The target is a RidA family protein from Spirosoma utsteinense, and the binder is a nanobody. Nothing was measured: all structures and outcomes are computational predictions.

Target: MSEFLFIWFQMTFIETPNAPVPGGHYSQAVVHNGLVYLSGILPITPAGEKLNDATVVQQTEQILANLDAILDEAGSQRDKVLKVSIFIADITAWSAVNQVYAQFFGDHRPARSVVPCSTLHYGFGIELEAVAAV

Starting design: EVQLQASGGGLVQPGGSLRLSCAASGIIFKDTTMSWYRQAPGKQREVVATIDILDDTSYQDSVEGRFTISRDMAKNTVYLQMNSLKPEDTAVYFCNAFDLRKRFPEYWGQGTQVTVSS

Residues are numbered sequentially along each chain. The nanobody sits on a largely helical surface. In CDR1, D31 and T33 hydrogen-bond to target Q103 and E61, respectively. In CDR2, T50 hydrogen-bonds to target Q58 and D52 to target T55, while I53 and L54 rest against target V57. In CDR3, F98 and L100 cover target E61 and A65, and R103 forms a salt bridge with target D72. Each round is compared with the parent sequence, the best design so far.

## Round 1: D52Y

After D52Y in CDR2, the binder is predicted to hold the target far more loosely than the parent sequence does. The aspartate hydrogen-bonds to target T55 and lies against V57, whereas the variant has no reliable pose. A bulky ring probably cannot reproduce this close polar fit. D52 stays.

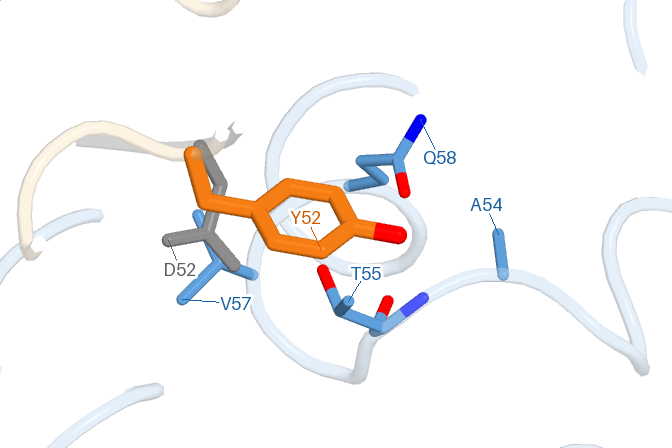
D52Y overlaid on the parent pose near target T55, V57 and Q58, with the old side chain gray, the new one orange and target residues blue. In every panel, a dashed line is a polar contact in that particular model; the text goes by what most predictions agree on, which may be fewer bonds.

## Round 2: L100Y

The L100Y variant, altered in CDR3, is predicted to bind less tightly. Tyrosine reaches target V100 and F104 and hydrogen-bonds to the V100 backbone, but loses contact with A65 and the main-chain bond to target R78. The larger ring may displace the loop, so leucine is retained.

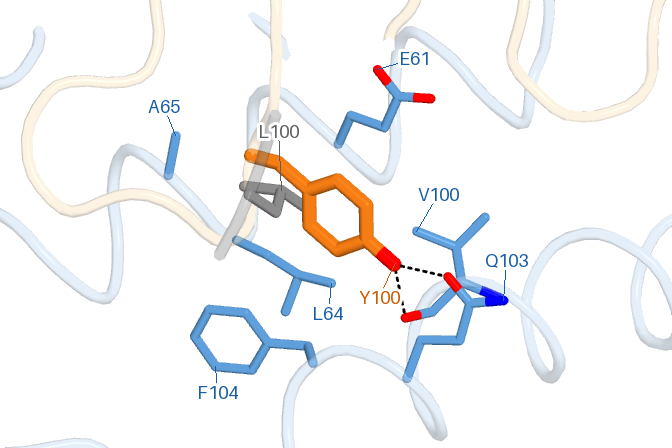
L100Y beside target E61, L64, A65, V100 and F104.

## Round 3: T50S and S58T

Together, T50S and S58T in CDR2 are a predicted gain for binding. Serine keeps the hydrogen bond to target Q58 with less packing, while binder T58 only grazes target D53, T55 and Q58. The contacts do not explain the gain or assign it to either change. Both enter the parent sequence.

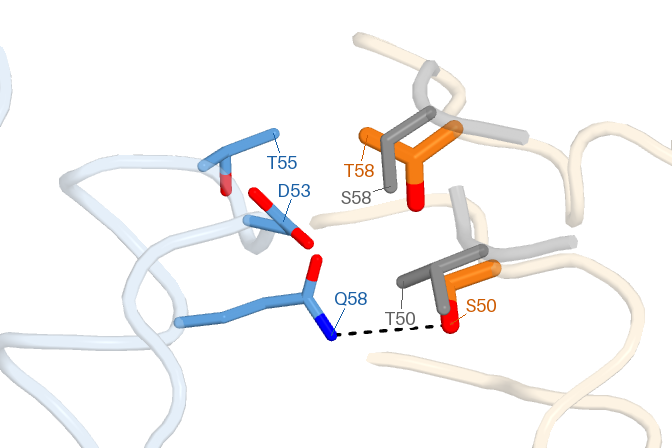
T50S and S58T near target D53, T55 and Q58.

## Round 4: S50W and L100S

Carrying S50W and L100S, the binder is severely impaired in predicted binding and has no dependable pose. Tryptophan may crowd target Q58, and serine offers little to cover target L64, A65 and F104. Either could be responsible, and neither is kept.

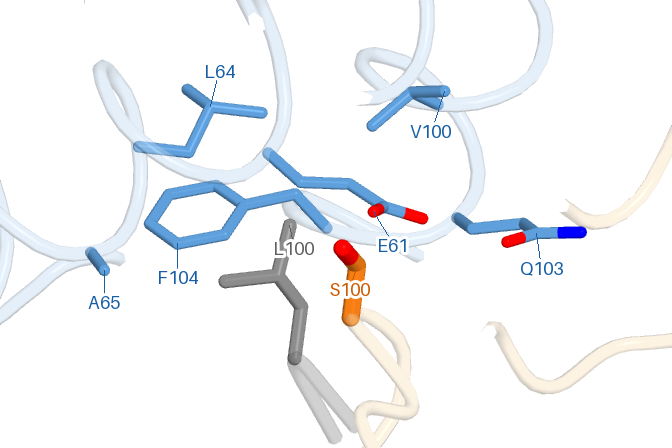
L100S near target E61, L64, A65 and F104.

## Round 5: I53F

The binder bearing I53F in CDR2 is expected to engage the target about as tightly as the parent sequence does. Isoleucine makes only light contact, while phenylalanine settles against target V57, Q99 and V100. There is apparently room for a ring but little benefit, and I53 remains.

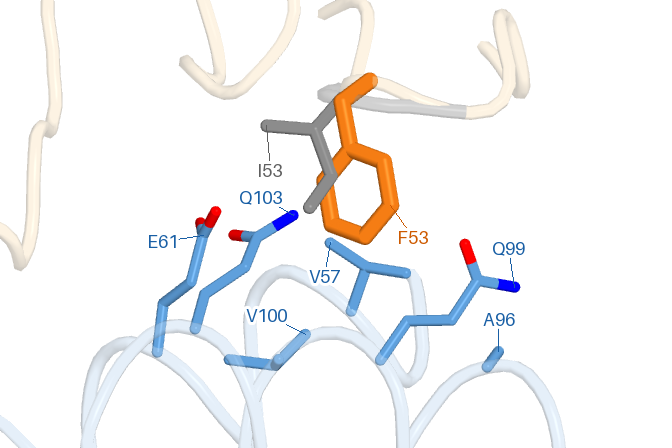
I53F beside target V57, Q99 and V100.

## Round 6: T33I

After T33I in CDR1, the modelled hold on the target is far looser, with no trustworthy pose. Threonine lies against target Q58 and hydrogen-bonds to E61. Isoleucine lacks the hydroxyl and probably leaves that carboxylate without a partner, so T33 stays.

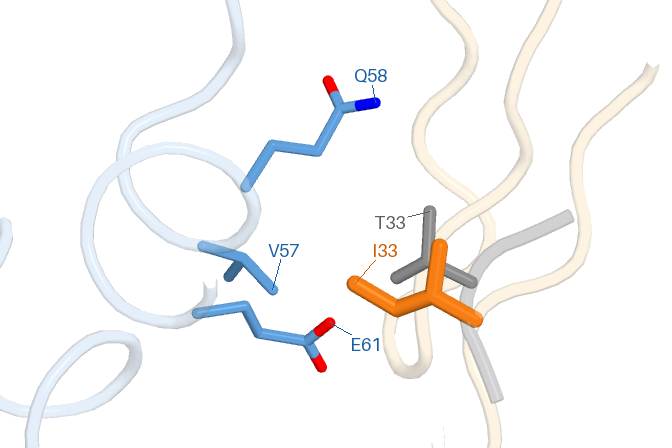
T33I near target V57, Q58 and E61.

## Round 7: F98H and R101D

The variant with F98H and R101D in CDR3 is predicted to bind far less tightly and cannot be placed reliably. F98 covers target E61, Q62 and A65, while R101 only brushes Q103. Histidine is more polar, and aspartate adds negative charge near an acidic surface, so either may contribute. Both are dropped.

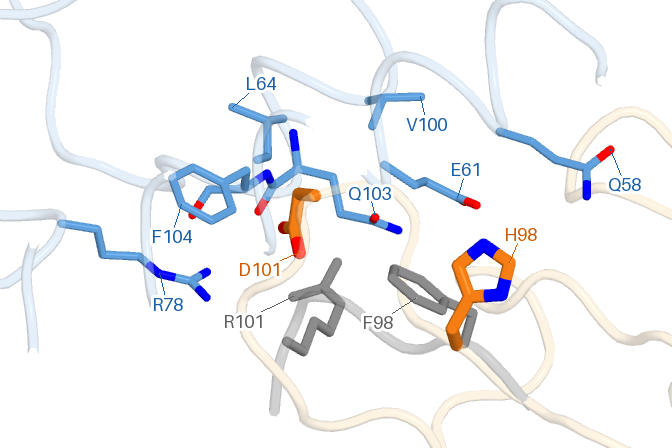
F98H and R101D overlaid on the parent pose near target E61, R78 and Q103.

## Round 8: L100I

L100I is a predicted gain for binding. Like leucine, isoleucine contacts target E61, L64, A65 and F104 and keeps the main-chain bond to R78. Binder R101 now also lies against target Q103, suggesting that earlier side-chain branching seats the loop better. The change joins the parent sequence.

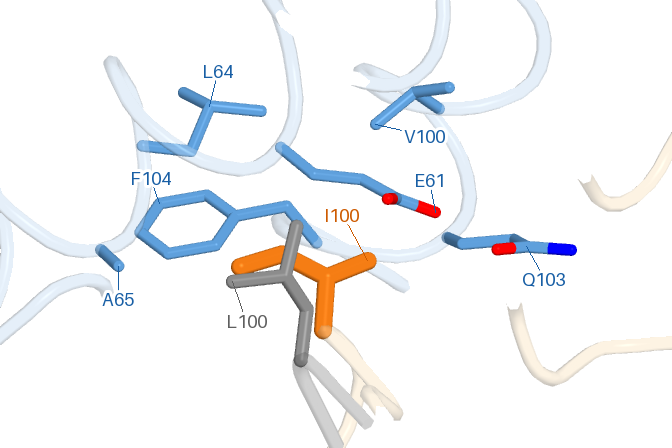
L100I against target E61, L64, A65 and F104.

## Round 9: F98H and I100L

With F98H and I100L, predicted binding is severely impaired and the pose becomes uncertain. Leucine was accommodated at position 100 before round 8, so histidine is the likely main cause. Its smaller, polar ring may replace phenylalanine poorly against target E61. Neither change is kept.

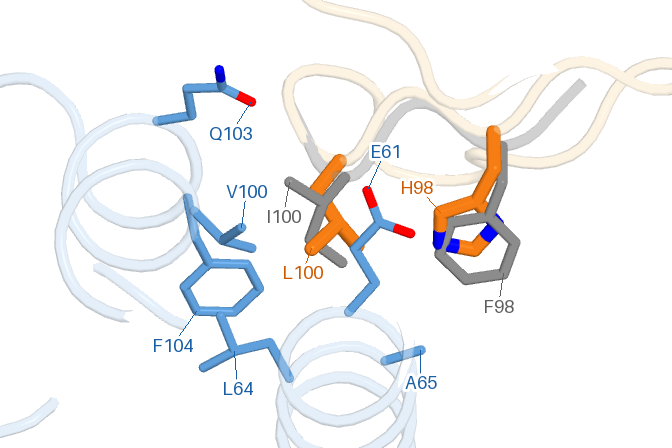
F98H and I100L near target E61, L64, A65 and F104.

## Round 10: R101N

The binder bearing R101N is expected to engage the target less tightly. Asparagine keeps contact with target Q103 and hydrogen-bonds to it, but binder D31 loses its own bond to Q103, and the main-chain bond from position 101 to target R78 disappears. The exchange appears unfavorable, and R101 stays.

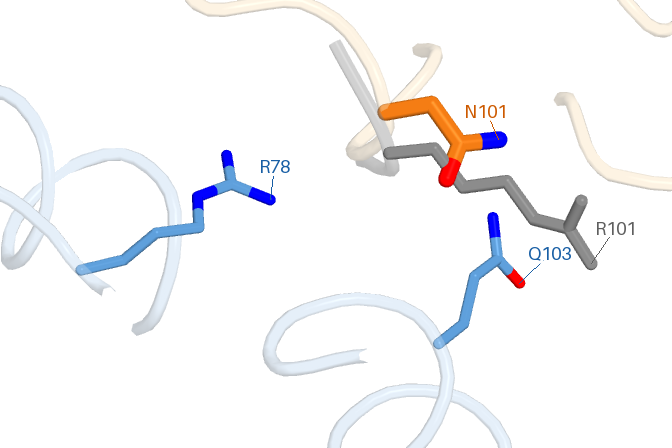
R101N near target R78 and Q103.

## Round 11: L54Y and D56E

After L54Y and D56E in CDR2, the predicted hold is far looser, and no credible pose emerges. L54 fits against target V57 and A96, while D56 only skims T55. Tyrosine may be too large for that nonpolar patch, though the changes are not tested separately. Both are discarded.

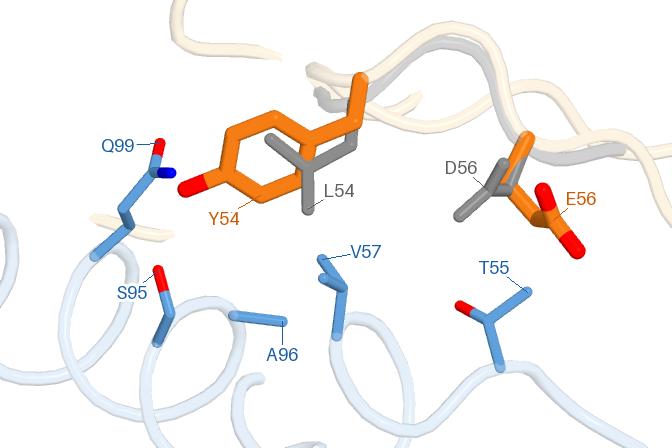
L54Y and D56E overlaid on the parent pose near target T55, V57 and A96.

## Round 12: S50D and F98Q

The S50D and F98Q variant is predicted to bind far less tightly, without a reliable pose. It puts a charge in place of the hydroxyl that bonds to target Q58 and removes the ring lying against target E61. Either could be costly, and the parent sequence stands.

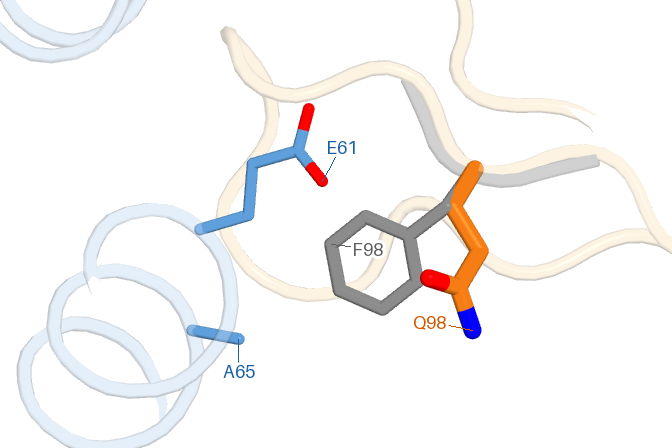
F98Q overlaid on the parent pose near target E61 and A65.

## Round 13: S50G and I100M

S50G with I100M is a large predicted loss for binding. Glycine gives up the hydrogen bond to target Q58. Methionine keeps the main-chain bond to target R78 but trades contact with A65 for Q103, and binder D31 loses its bond to Q103. These effects cannot be separated, and neither change is kept.

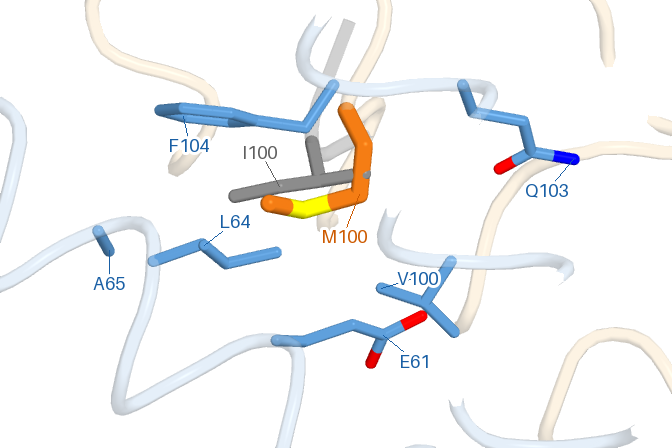
I100M beside target E61, L64, Q103 and F104.

## Round 14: S50Y

Carrying S50Y alone, the binder is severely impaired in modelled binding. Tyrosine rests against target Q58 without the hydrogen bond that serine makes. The site appears to suit a hydroxyl close to the backbone, so S50 remains.

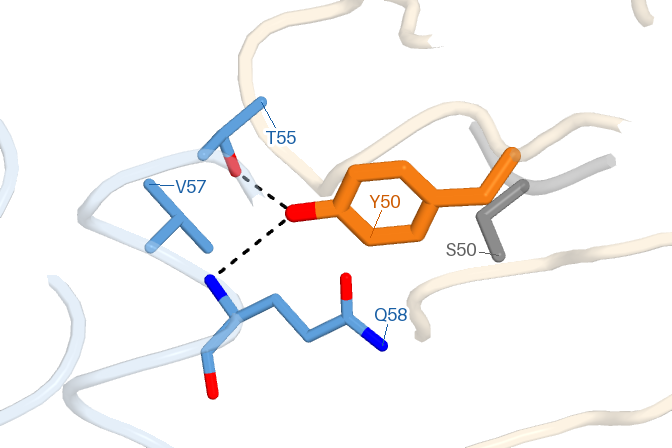
S50Y near target T55, V57 and Q58.

## Round 15: D31L and D56Q

The binder bearing D31L and D56Q is expected to engage the target more tightly. In CDR1, leucine replaces the hydrogen bond to target Q103 with packing, while in CDR2 glutamine lightly contacts target T55 and V57. Both remove negative charge, which may suit this acidic surface, but neither can be credited alone. Both are kept.

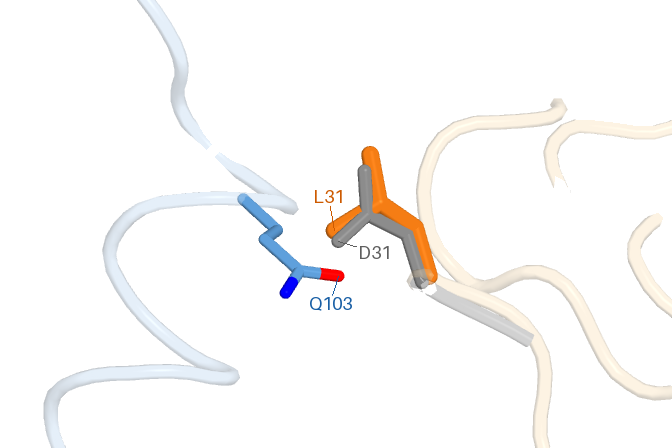
D31L beside target Q103.

## Final design

The best design comes from round 15 and carries D31L, T50S, D56Q, S58T and L100I. Its predicted binding is far better than that of the starting design, and its interface is modelled with confidence.

Final sequence: EVQLQASGGGLVQPGGSLRLSCAASGIIFKLTTMSWYRQAPGKQREVVASIDILDQTTYQDSVEGRFTISRDMAKNTVYLQMNSLKPEDTAVYFCNAFDIRKRFPEYWGQGTQVTVSS

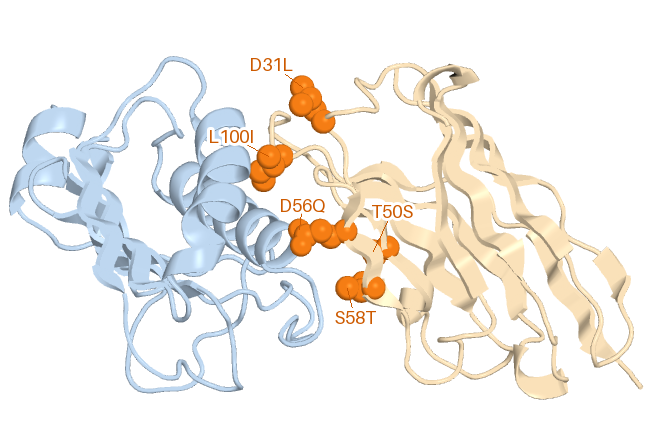
The final complex, with the target pale blue, the binder pale orange and side chains that differ from the start shown as orange spheres.

## What the target favors

The predictions favor short polar side chains at binder positions 33, 50 and 52: threonine for target E61, serine for Q58 and aspartate for T55. Around them, they favor nonpolar packing, with binder L54 against target V57 and A96, F98 against E61 and A65, and I100 against E61, L64, A65 and F104.

The preferred CDR3 keeps its main-chain bonds to target R78, arginine at 101 and the salt bridge from R103 to target D72. Binder position 53 accepts isoleucine or phenylalanine, while the benefits of L31, Q56 and T58 are seen only in paired changes.

The predictions argue against tyrosine at binder positions 50, 52 and 100, isoleucine at 33, asparagine at 101 and, less directly, a polar replacement for F98. Added contact alone does not ensure better predicted binding, particularly when existing hydrogen bonds are lost.